Client: Which surface of the target does this binder cover?

Consultant: It covers a patch of the bacterial small ribosomal subunit protein bS16 where strands, loops and a helix meet, with aromatic and aliphatic side chains bordered by arginines and lysines. All structures here, and all verdicts on binding, are computed rather than measured.

Client: Here is the target: MAVKLRLKRVGARNTPAYRIVATDGRNPRDGRPKEELGTYEPLSKNEPNFSINLERAEYWLSVGAQPSDTVRSFIRKARRASKAADA

And the starting minibinder, of 93 residues: GKKLSKAERRRLRRRAEIADLMYQFFRWLDRVERAYARRGLDASDVISELEDLVFAPVLDYLEQGPNPDLDKAVAALRKALAEMKKLAEALIQ

Co-folded model of the target and the binder:
């Protein structure tokens, strides 16, 4: 079964927060993930309002994990930031 | 406290508009999940698709850098939420 990189909702209904996770595609949304890669708080005023462990995300991509469009956006932004820091 | 500039007040208003639309979005997600649960179905893939409809375009505008175009972000979110609502309503039926 393919691994997916997606958001897992945490916290209360009126306090929306997410973990960015690598998970088995058959797992329920609230199930235990294979790995937690980061956080996303869509209502936070902080910039950035997410964090992602790029090294671990890249590992999962290299073994065929399928990121959601939202997680793909996080990875793209993290790659840009990593490239700027390495230059 | 310190008074906010006109630009800062406008930015806060736009952020508040975004938060309100996001709370509406979360209410729709909860309704879809509950409808699936009543049928004994797992909503994980459907919820992820609905989240992508809203979060991905919002991220394109809000997280572009220090000076995001909040007017365009609100417009994109309203459009995405309208589309998401149509899909959610169909999924609940």
């Amino acid at each position: 079964m393919a691994v997916k990189l997606r958001l897992k909702r945490v916290g209360a209904r009126n306090t929306p927060a997410y973990r960015i996770v690598a998970t088995d595609g058959r797992n329920p949304r609230d199930g235990r993930p294979k790995e937690e890669l980061g956080t996303y708080e869509p209502l936070s005023k902080n910039e950035p309002n997410f964090s992602i462990n790029l090294e671990r995300a890249e590992y999962w991509l290299s073994v065929g994990a399928q990121p959601s469009d939202t997680v793909r956006s996080f990875i793209r932004k993290a790659r840009r930031a990593s490239k700027a820091a390495d230059a | 406290g310190k008074k906010l500039s006109k630009a800062e007040r406008r930015r806060l208003r736009r952020r508040a508009e975004i938060a309100d639309l996001m709370y509406q979005f979360f209410r729709w997600l909860d309704r879809v999940e509950r409808a699936y649960a009543r049928r004994g179905l797992d909503a994980s893939d459907v919820i992820s698709e609905l989240e992508d409809l809203v979060f991905a375009p919002v991220l394109d505008y809000l997280e572009q850098g220090p000076n995001p175009d909040l007017d365009k972000a609100v417009a994109a979110l309203r459009k995405a939420l309208a589309e998401m609502k149509k899909l959610a309503e169909a999924l609940i039926q």

Binder Phe26, in helix 1, rests against target Arg9, Pro16 and Tyr18. Should I expect p.Phe26Tyr to leave binding intact, or change it?

Consultant: Change it, much for the worse, in the prediction. No reliable pose emerges, so I can only infer that the added hydroxyl is hard to accommodate. The starting design remains our reference, the best so far, on which each candidate is built.

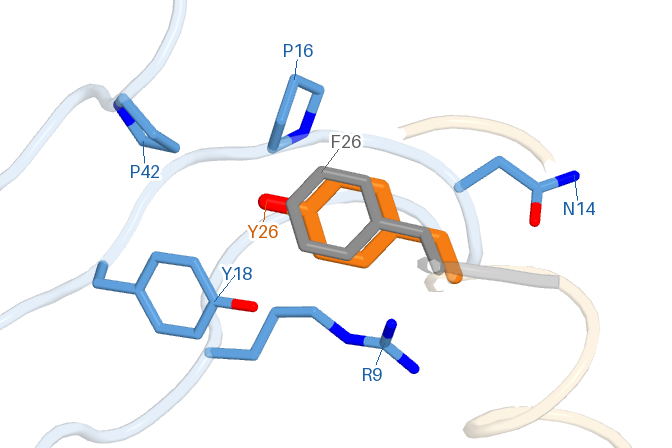
The p.Phe26Tyr site, with the old side chain gray, the new one orange, and target Arg9, Pro16 and Tyr18 among the blue residues. These views use one predicted model apiece and draw its polar contacts as dashes; the text follows the consensus of the predictions, so the two can differ.

Client: Binder Asp52, in helix 2, hydrogen-bonds to target Thr70 and the backbone of Asp69 and Thr70, despite Asp69's like charge. Is p.Asp52Asn stronger or weaker?

Consultant: Far weaker, the prediction says, with no dependable placement on the target. A carboxylate may suit the backbone amides at the start of that target helix well enough to outweigh the repulsion.

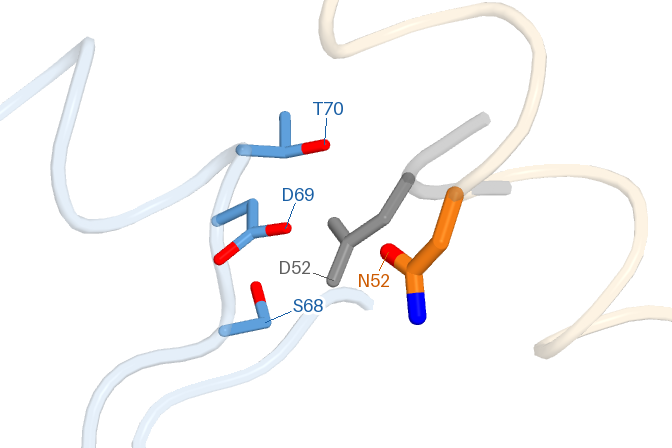
Replacement p.Asp52Asn beside target Ser68, Asp69 and Thr70.

Client: Binder Ser48 only grazes target Arg6. Might you tell me if p.Ser48Glu makes a weaker binder?

Consultant: Not weaker, just equivalent in the model. Glutamate forms a salt bridge with target Arg6 and meets Ser68, but some contacts with target Arg13 and Arg29 are lost, perhaps cancelling the gain. Serine stays.

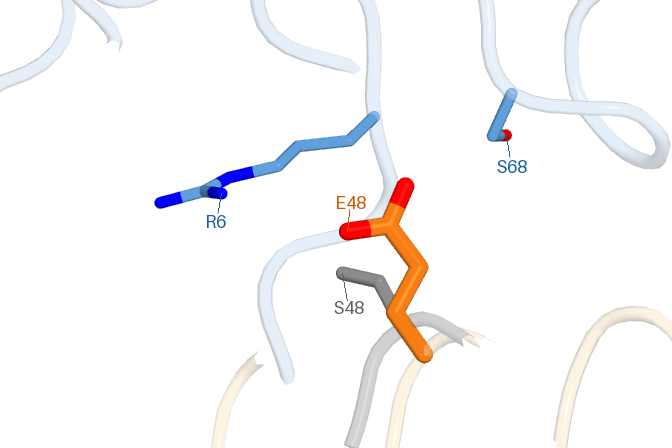
Replacement p.Ser48Glu beside target Arg6 and Ser68.

Client: Binder Tyr23 lies against target Asn14 and Leu43. Does p.Tyr23Gln make a better binder?

Consultant: No, predicted binding is about the same. Glutamine merely brushes target Leu43, suggesting that the ring's packing contributes little. The reference is unchanged.

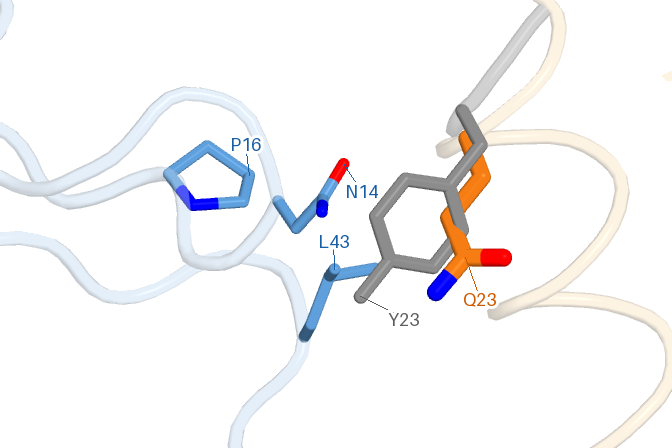
Replacement p.Tyr23Gln with target Asn14, Pro16 and Leu43.

Client: Binder Glu63, in helix 2, leans on target Lys77. Is p.Glu63Leu an upgrade over the reference?

Consultant: Yes, a predicted upgrade, and this candidate becomes the reference. Leucine packs against target Phe50, Ser73, Phe74 and Lys77, with a backbone hydrogen bond to Lys77. A nonpolar side chain probably suits those two aromatic rings better than a carboxylate does.

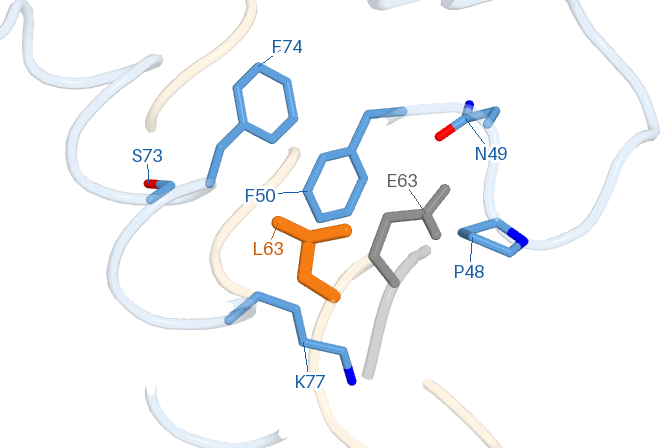
Replacement p.Glu63Leu among target Phe50, Ser73, Phe74 and Lys77.

Client: Binder Glu51 touches target Tyr18 and hydrogen-bonds to it. Should I expect p.Glu51Arg to preserve binding, or change it?

Consultant: Expect a large change for the worse. The model finds no convincing bound arrangement. Possibly a long, positive side chain fits poorly so near the target's own arginines.

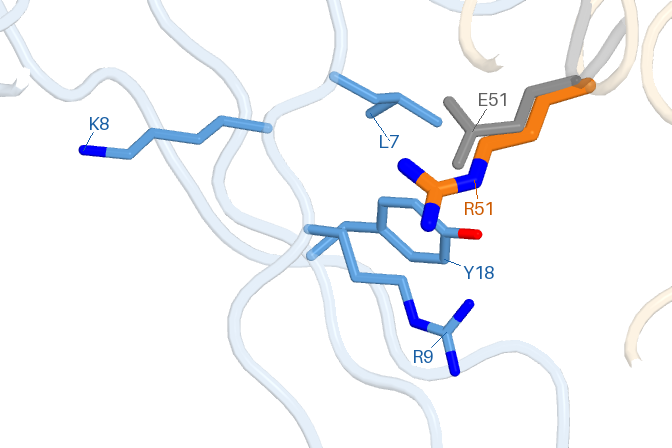
Replacement p.Glu51Arg laid onto the earlier design's pose, with target Leu7, Lys8, Arg9 and Tyr18.

Client: Binder Leu59 nestles against target Tyr40 and Phe74. Pick the word for p.Leu59Ser: stronger or weaker?

Consultant: Weaker, by prediction. Serine hardly reaches target Ser73 and Phe74, and binder Leu63 loses its contact with Ser73. Serine seems too small and polar to cover this aromatic surface.

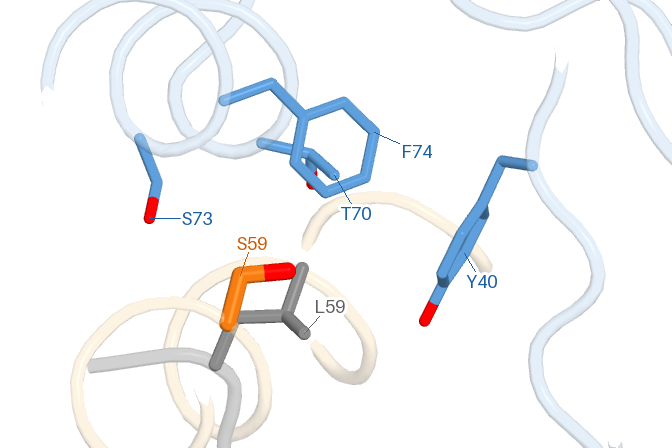
Replacement p.Leu59Ser near target Tyr40, Ser73 and Phe74.

Client: Binder Leu63 contacts target Phe50, Ser73, Phe74 and Lys77. I wonder whether p.Leu63Met weakens binding.

Consultant: Yes, modelled binding is weaker. Methionine keeps the other contacts but misses target Ser73. Both residues are hydrophobic, so leucine's branched, less flexible shape may be what matters.

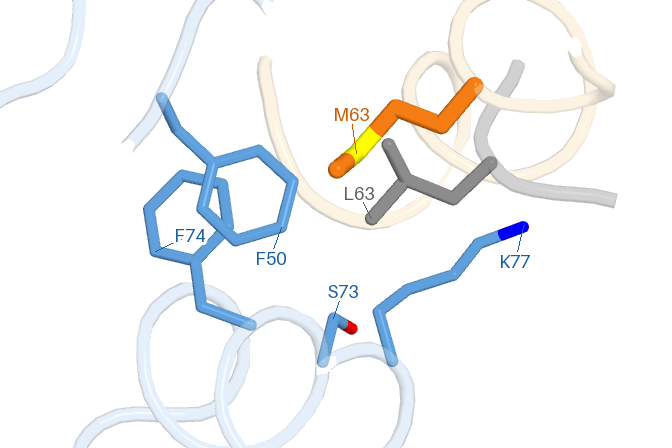
Replacement p.Leu63Met among target Phe50, Ser73, Phe74 and Lys77.

Client: Back to binder Leu59, against target Tyr40 and Phe74. Does p.Leu59Phe make a better binder?

Consultant: No, a worse one is predicted. The ring finds no lasting target contact, and binder Phe26 loses target Pro42 and Leu43. Taken with serine, this suggests that the site needs a hydrophobic group of about leucine's size and shape.

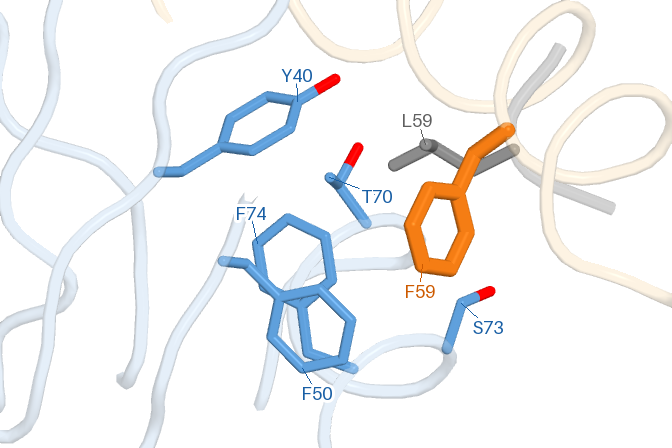
Replacement p.Leu59Phe near target Tyr40, Phe50 and Phe74.

Client: In this reference, binder Phe26 sits against target Pro16, Tyr18, Pro42 and Leu43. Is p.Phe26Val an upgrade?

Consultant: No, a computed downgrade. Valine touches target Arg9, Asn14 and Pro16 but gives up the other three partners. It is probably too short to span the patch that the ring covers.

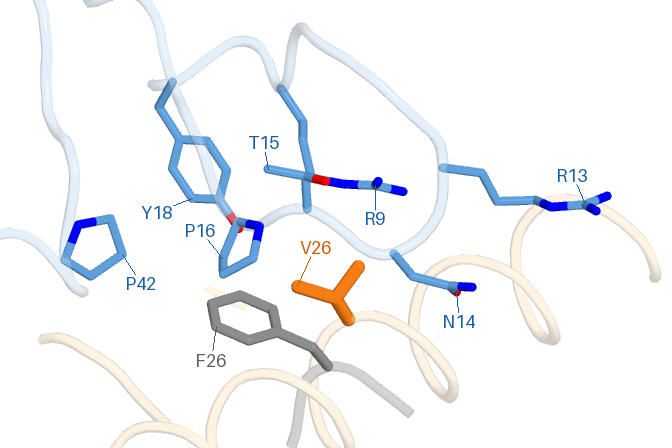
Replacement p.Phe26Val with target Arg9, Asn14, Pro16, Tyr18 and Pro42.

Client: Binder Asp30 makes a salt bridge with target Arg13. Will p.Asp30Leu leave binding intact, or change it?

Consultant: Leave it intact, the prediction says, although leucine has no persistent target contact. The bridge may be worth little, as is common when water competes for the charges. Aspartate stays.

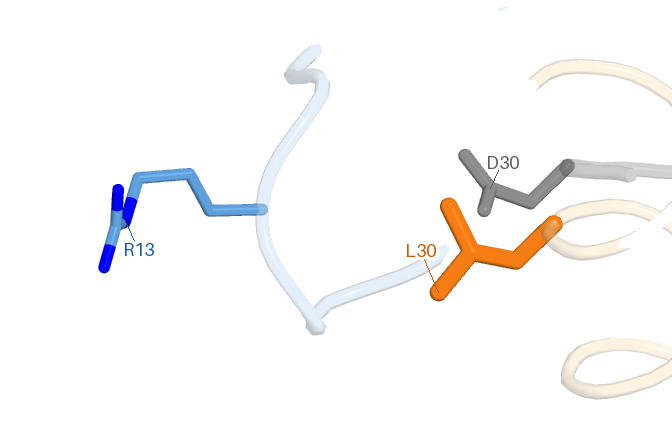
Replacement p.Asp30Leu beside target Arg13.

Client: Binder Leu29 lightly brushes target Arg9 and Tyr18. Stronger or weaker with p.Leu29Phe?

Consultant: Weaker, as modelled. Phenylalanine only skims target Tyr18, while binder Tyr23 and Leu59 actually gain contacts. The contacts don't explain this decline.

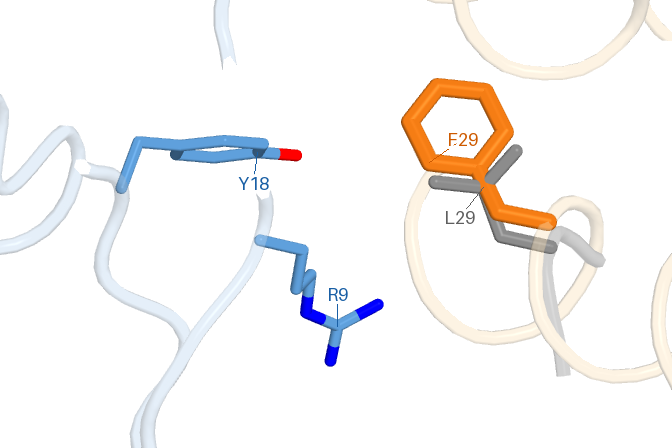
Replacement p.Leu29Phe beside target Arg9 and Tyr18.

Client: Binder Tyr23 now just grazes target Asn14. Could you tell me if p.Tyr23Arg makes a weaker binder?

Consultant: Not weaker; predicted stronger, in fact, and it joins Leu63 in the reference. Arginine lies against target Leu43, perhaps using its long aliphatic stem. That is a partial explanation at most, since loosening this contact with glutamine makes little difference.

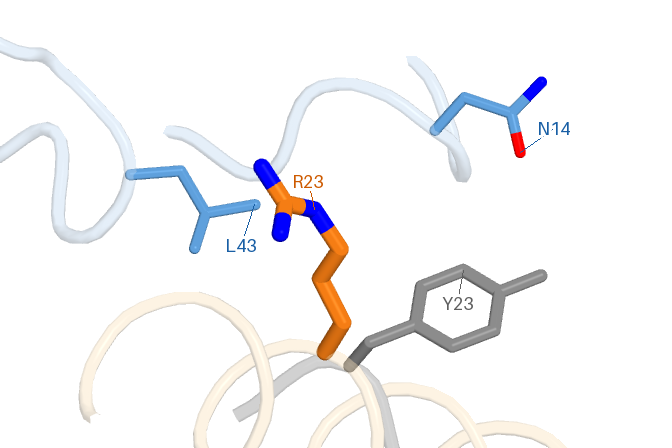
Replacement p.Tyr23Arg with target Asn14 and Leu43.

Client: Binder Phe26 still covers target Pro16, Tyr18, Pro42 and Leu43. Is p.Phe26Tyr an upgrade on this new reference?

Consultant: No, a large predicted downgrade. Tyrosine hydrogen-bonds to target Tyr18 and touches Arg9 and Pro16, but leaves Pro42 and Leu43; binder Arg23 also loses Leu43. Satisfying the hydroxyl may pull the ring off its nonpolar seat.

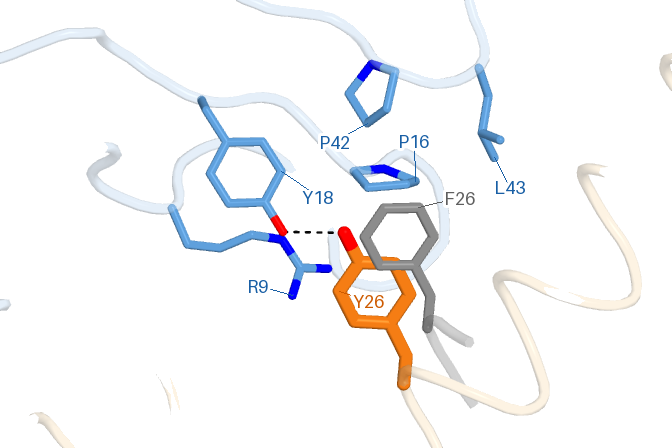
Replacement p.Phe26Tyr among target Arg9, Pro16, Tyr18, Pro42 and Leu43.

Client: Binder Asp60 pairs its charge with target Arg76. Should I expect p.Asp60Lys to preserve binding, or change it?

Consultant: Expect it to be preserved. Lysine makes no stable target contact, so this salt bridge also looks dispensable. The reference keeps aspartate.

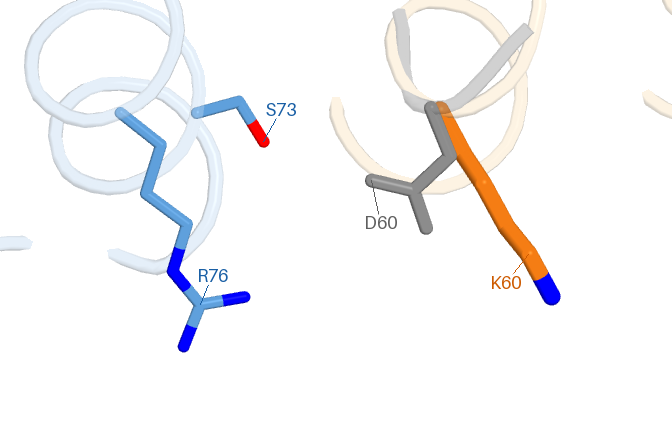
Replacement p.Asp60Lys near target Ser73 and Arg76.

Client: Binder Asp45 has no consistent target partner in this reference. Is p.Asp45Arg stronger or weaker?

Consultant: Neither; about equal in the model. Arginine finds no partner either, which probably explains why reversing the charge is tolerated. It isn't carried forward.

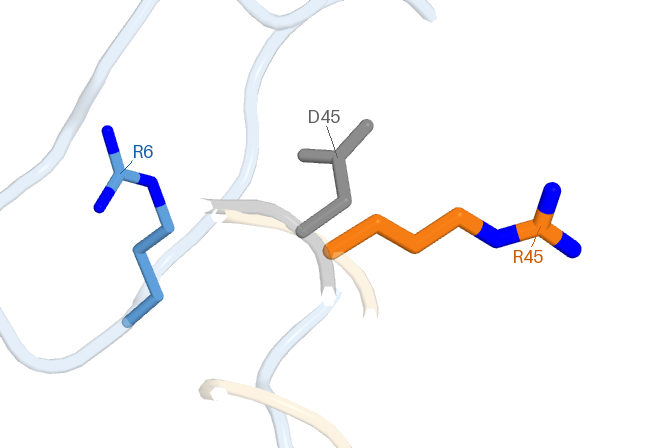
Replacement p.Asp45Arg near target Arg6.

Client: Return to binder Phe26, seated on target Pro16, Tyr18, Pro42 and Leu43. Does p.Phe26Trp make a better binder?

Consultant: No, the model makes it a worse one. Tryptophan keeps target Pro16, Pro42 and Leu43, reaches Arg9 and hydrogen-bonds to Tyr18. Elsewhere, some contacts are gained, but binder Arg15, Arg23 and Leu63 lose target Glu47, Leu43 and Ser73, respectively. The larger ring may nudge the whole binder into a less favorable fit.

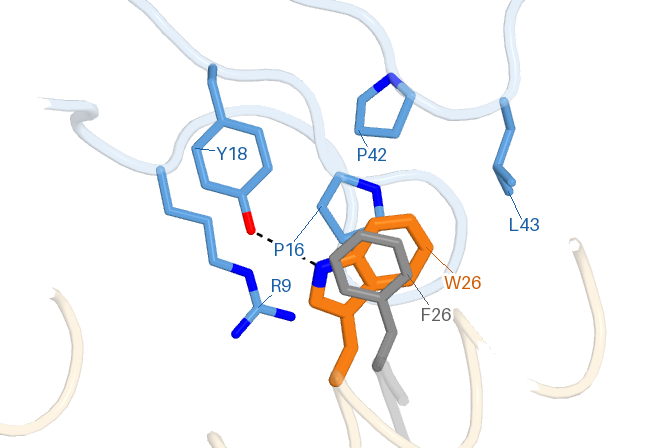
Replacement p.Phe26Trp among target Arg9, Pro16, Tyr18, Pro42 and Leu43.

Client: Binder Glu51 still touches and hydrogen-bonds to target Tyr18. I wonder if p.Glu51Phe makes a weaker binder.

Consultant: Yes, far weaker by prediction. The ring packs against target Leu7, Tyr18, Tyr40 and Thr70, but the hydrogen bond is gone, and binder Asp52 loses its bond to the backbone of target Asp69. The added packing apparently cannot repay the disturbance to these polar contacts.

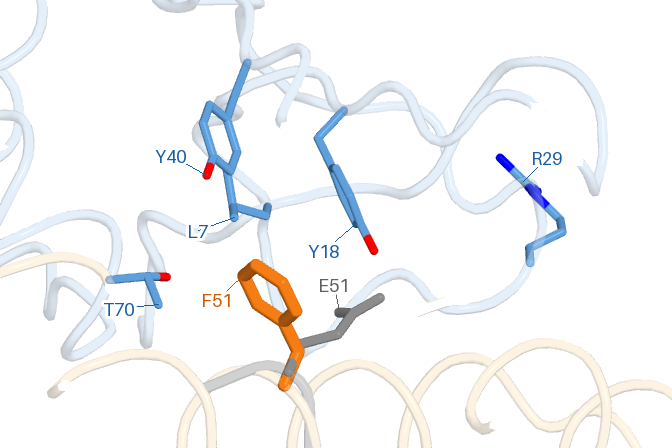
Replacement p.Glu51Phe among target Leu7, Tyr18, Tyr40 and Thr70.

Client: Take that same helix 2 glutamate, bonded to target Tyr18. Is p.Glu51Ser an upgrade over the reference?

Consultant: Yes, a computed upgrade, and this candidate becomes the reference. Serine keeps both the hydrogen bond and the packing with target Tyr18. Binder Leu29 now settles against target Arg9, while binder Asp30 and Asp45 form salt bridges with target Arg9 and Arg6, though binder Arg15 loses its bridge to target Glu47. Considering arginine and phenylalanine too, I infer that this site prefers a small polar group that bonds to Tyr18 without crowding its neighbors.

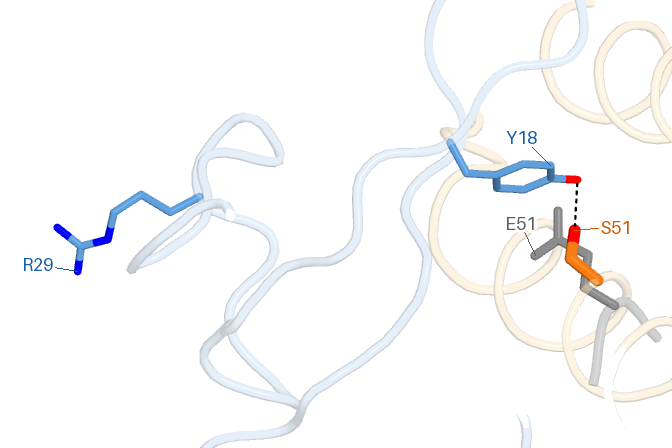
Replacement p.Glu51Ser beside target Tyr18 and Arg29.

Client: Which design comes out best overall?

Consultant: The one carrying p.Tyr23Arg + p.Glu51Ser + p.Glu63Leu. It is predicted to bind far better than the start, and its interface is modelled with confidence. Its sequence is: GKKLSKAERRRLRRRAEIADLMRQFFRWLDRVERAYARRGLDASDVISELSDLVFAPVLDYLLQGPNPDLDKAVAALRKALAEMKKLAEALIQ

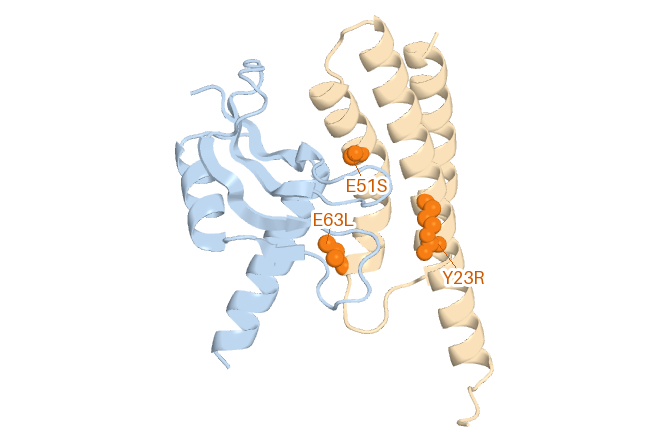
The whole final complex, with the target pale blue, the binder pale orange, and the side chains of p.Tyr23Arg + p.Glu51Ser + p.Glu63Leu as orange spheres.

Client: So what does this target want from a binder?

Consultant: The predictions favor closely fitted nonpolar side chains. On helix 1, that means phenylalanine at binder position 26, spanning target Pro16, Tyr18, Pro42 and Leu43. On helix 2, it means leucines at 59 and 63, around target Phe74. Binder Phe55 also lies across target Leu7, Tyr18, Tyr40, Pro42 and Thr70, though no candidate tests it.

Among the binder's polar residues, they favor a small hydrogen-bonding side chain at 51 facing target Tyr18, aspartate at 52 by target Ser68 and Thr70, and arginine at 23, for reasons that remain unclear. Although the target is rich in positive charge, binder Asp30, Asp45 and Asp60 each tolerate the replacement tried, and an added salt bridge from position 48 brings no predicted gain.

They advise against tyrosine, tryptophan or valine at 26, phenylalanine at 29, serine or phenylalanine at 59, and methionine or glutamate at 63. The largest predicted losses come from adding a hydroxyl to binder Phe26, putting arginine or phenylalanine at 51, and exchanging the carboxylate at 52 for an amide.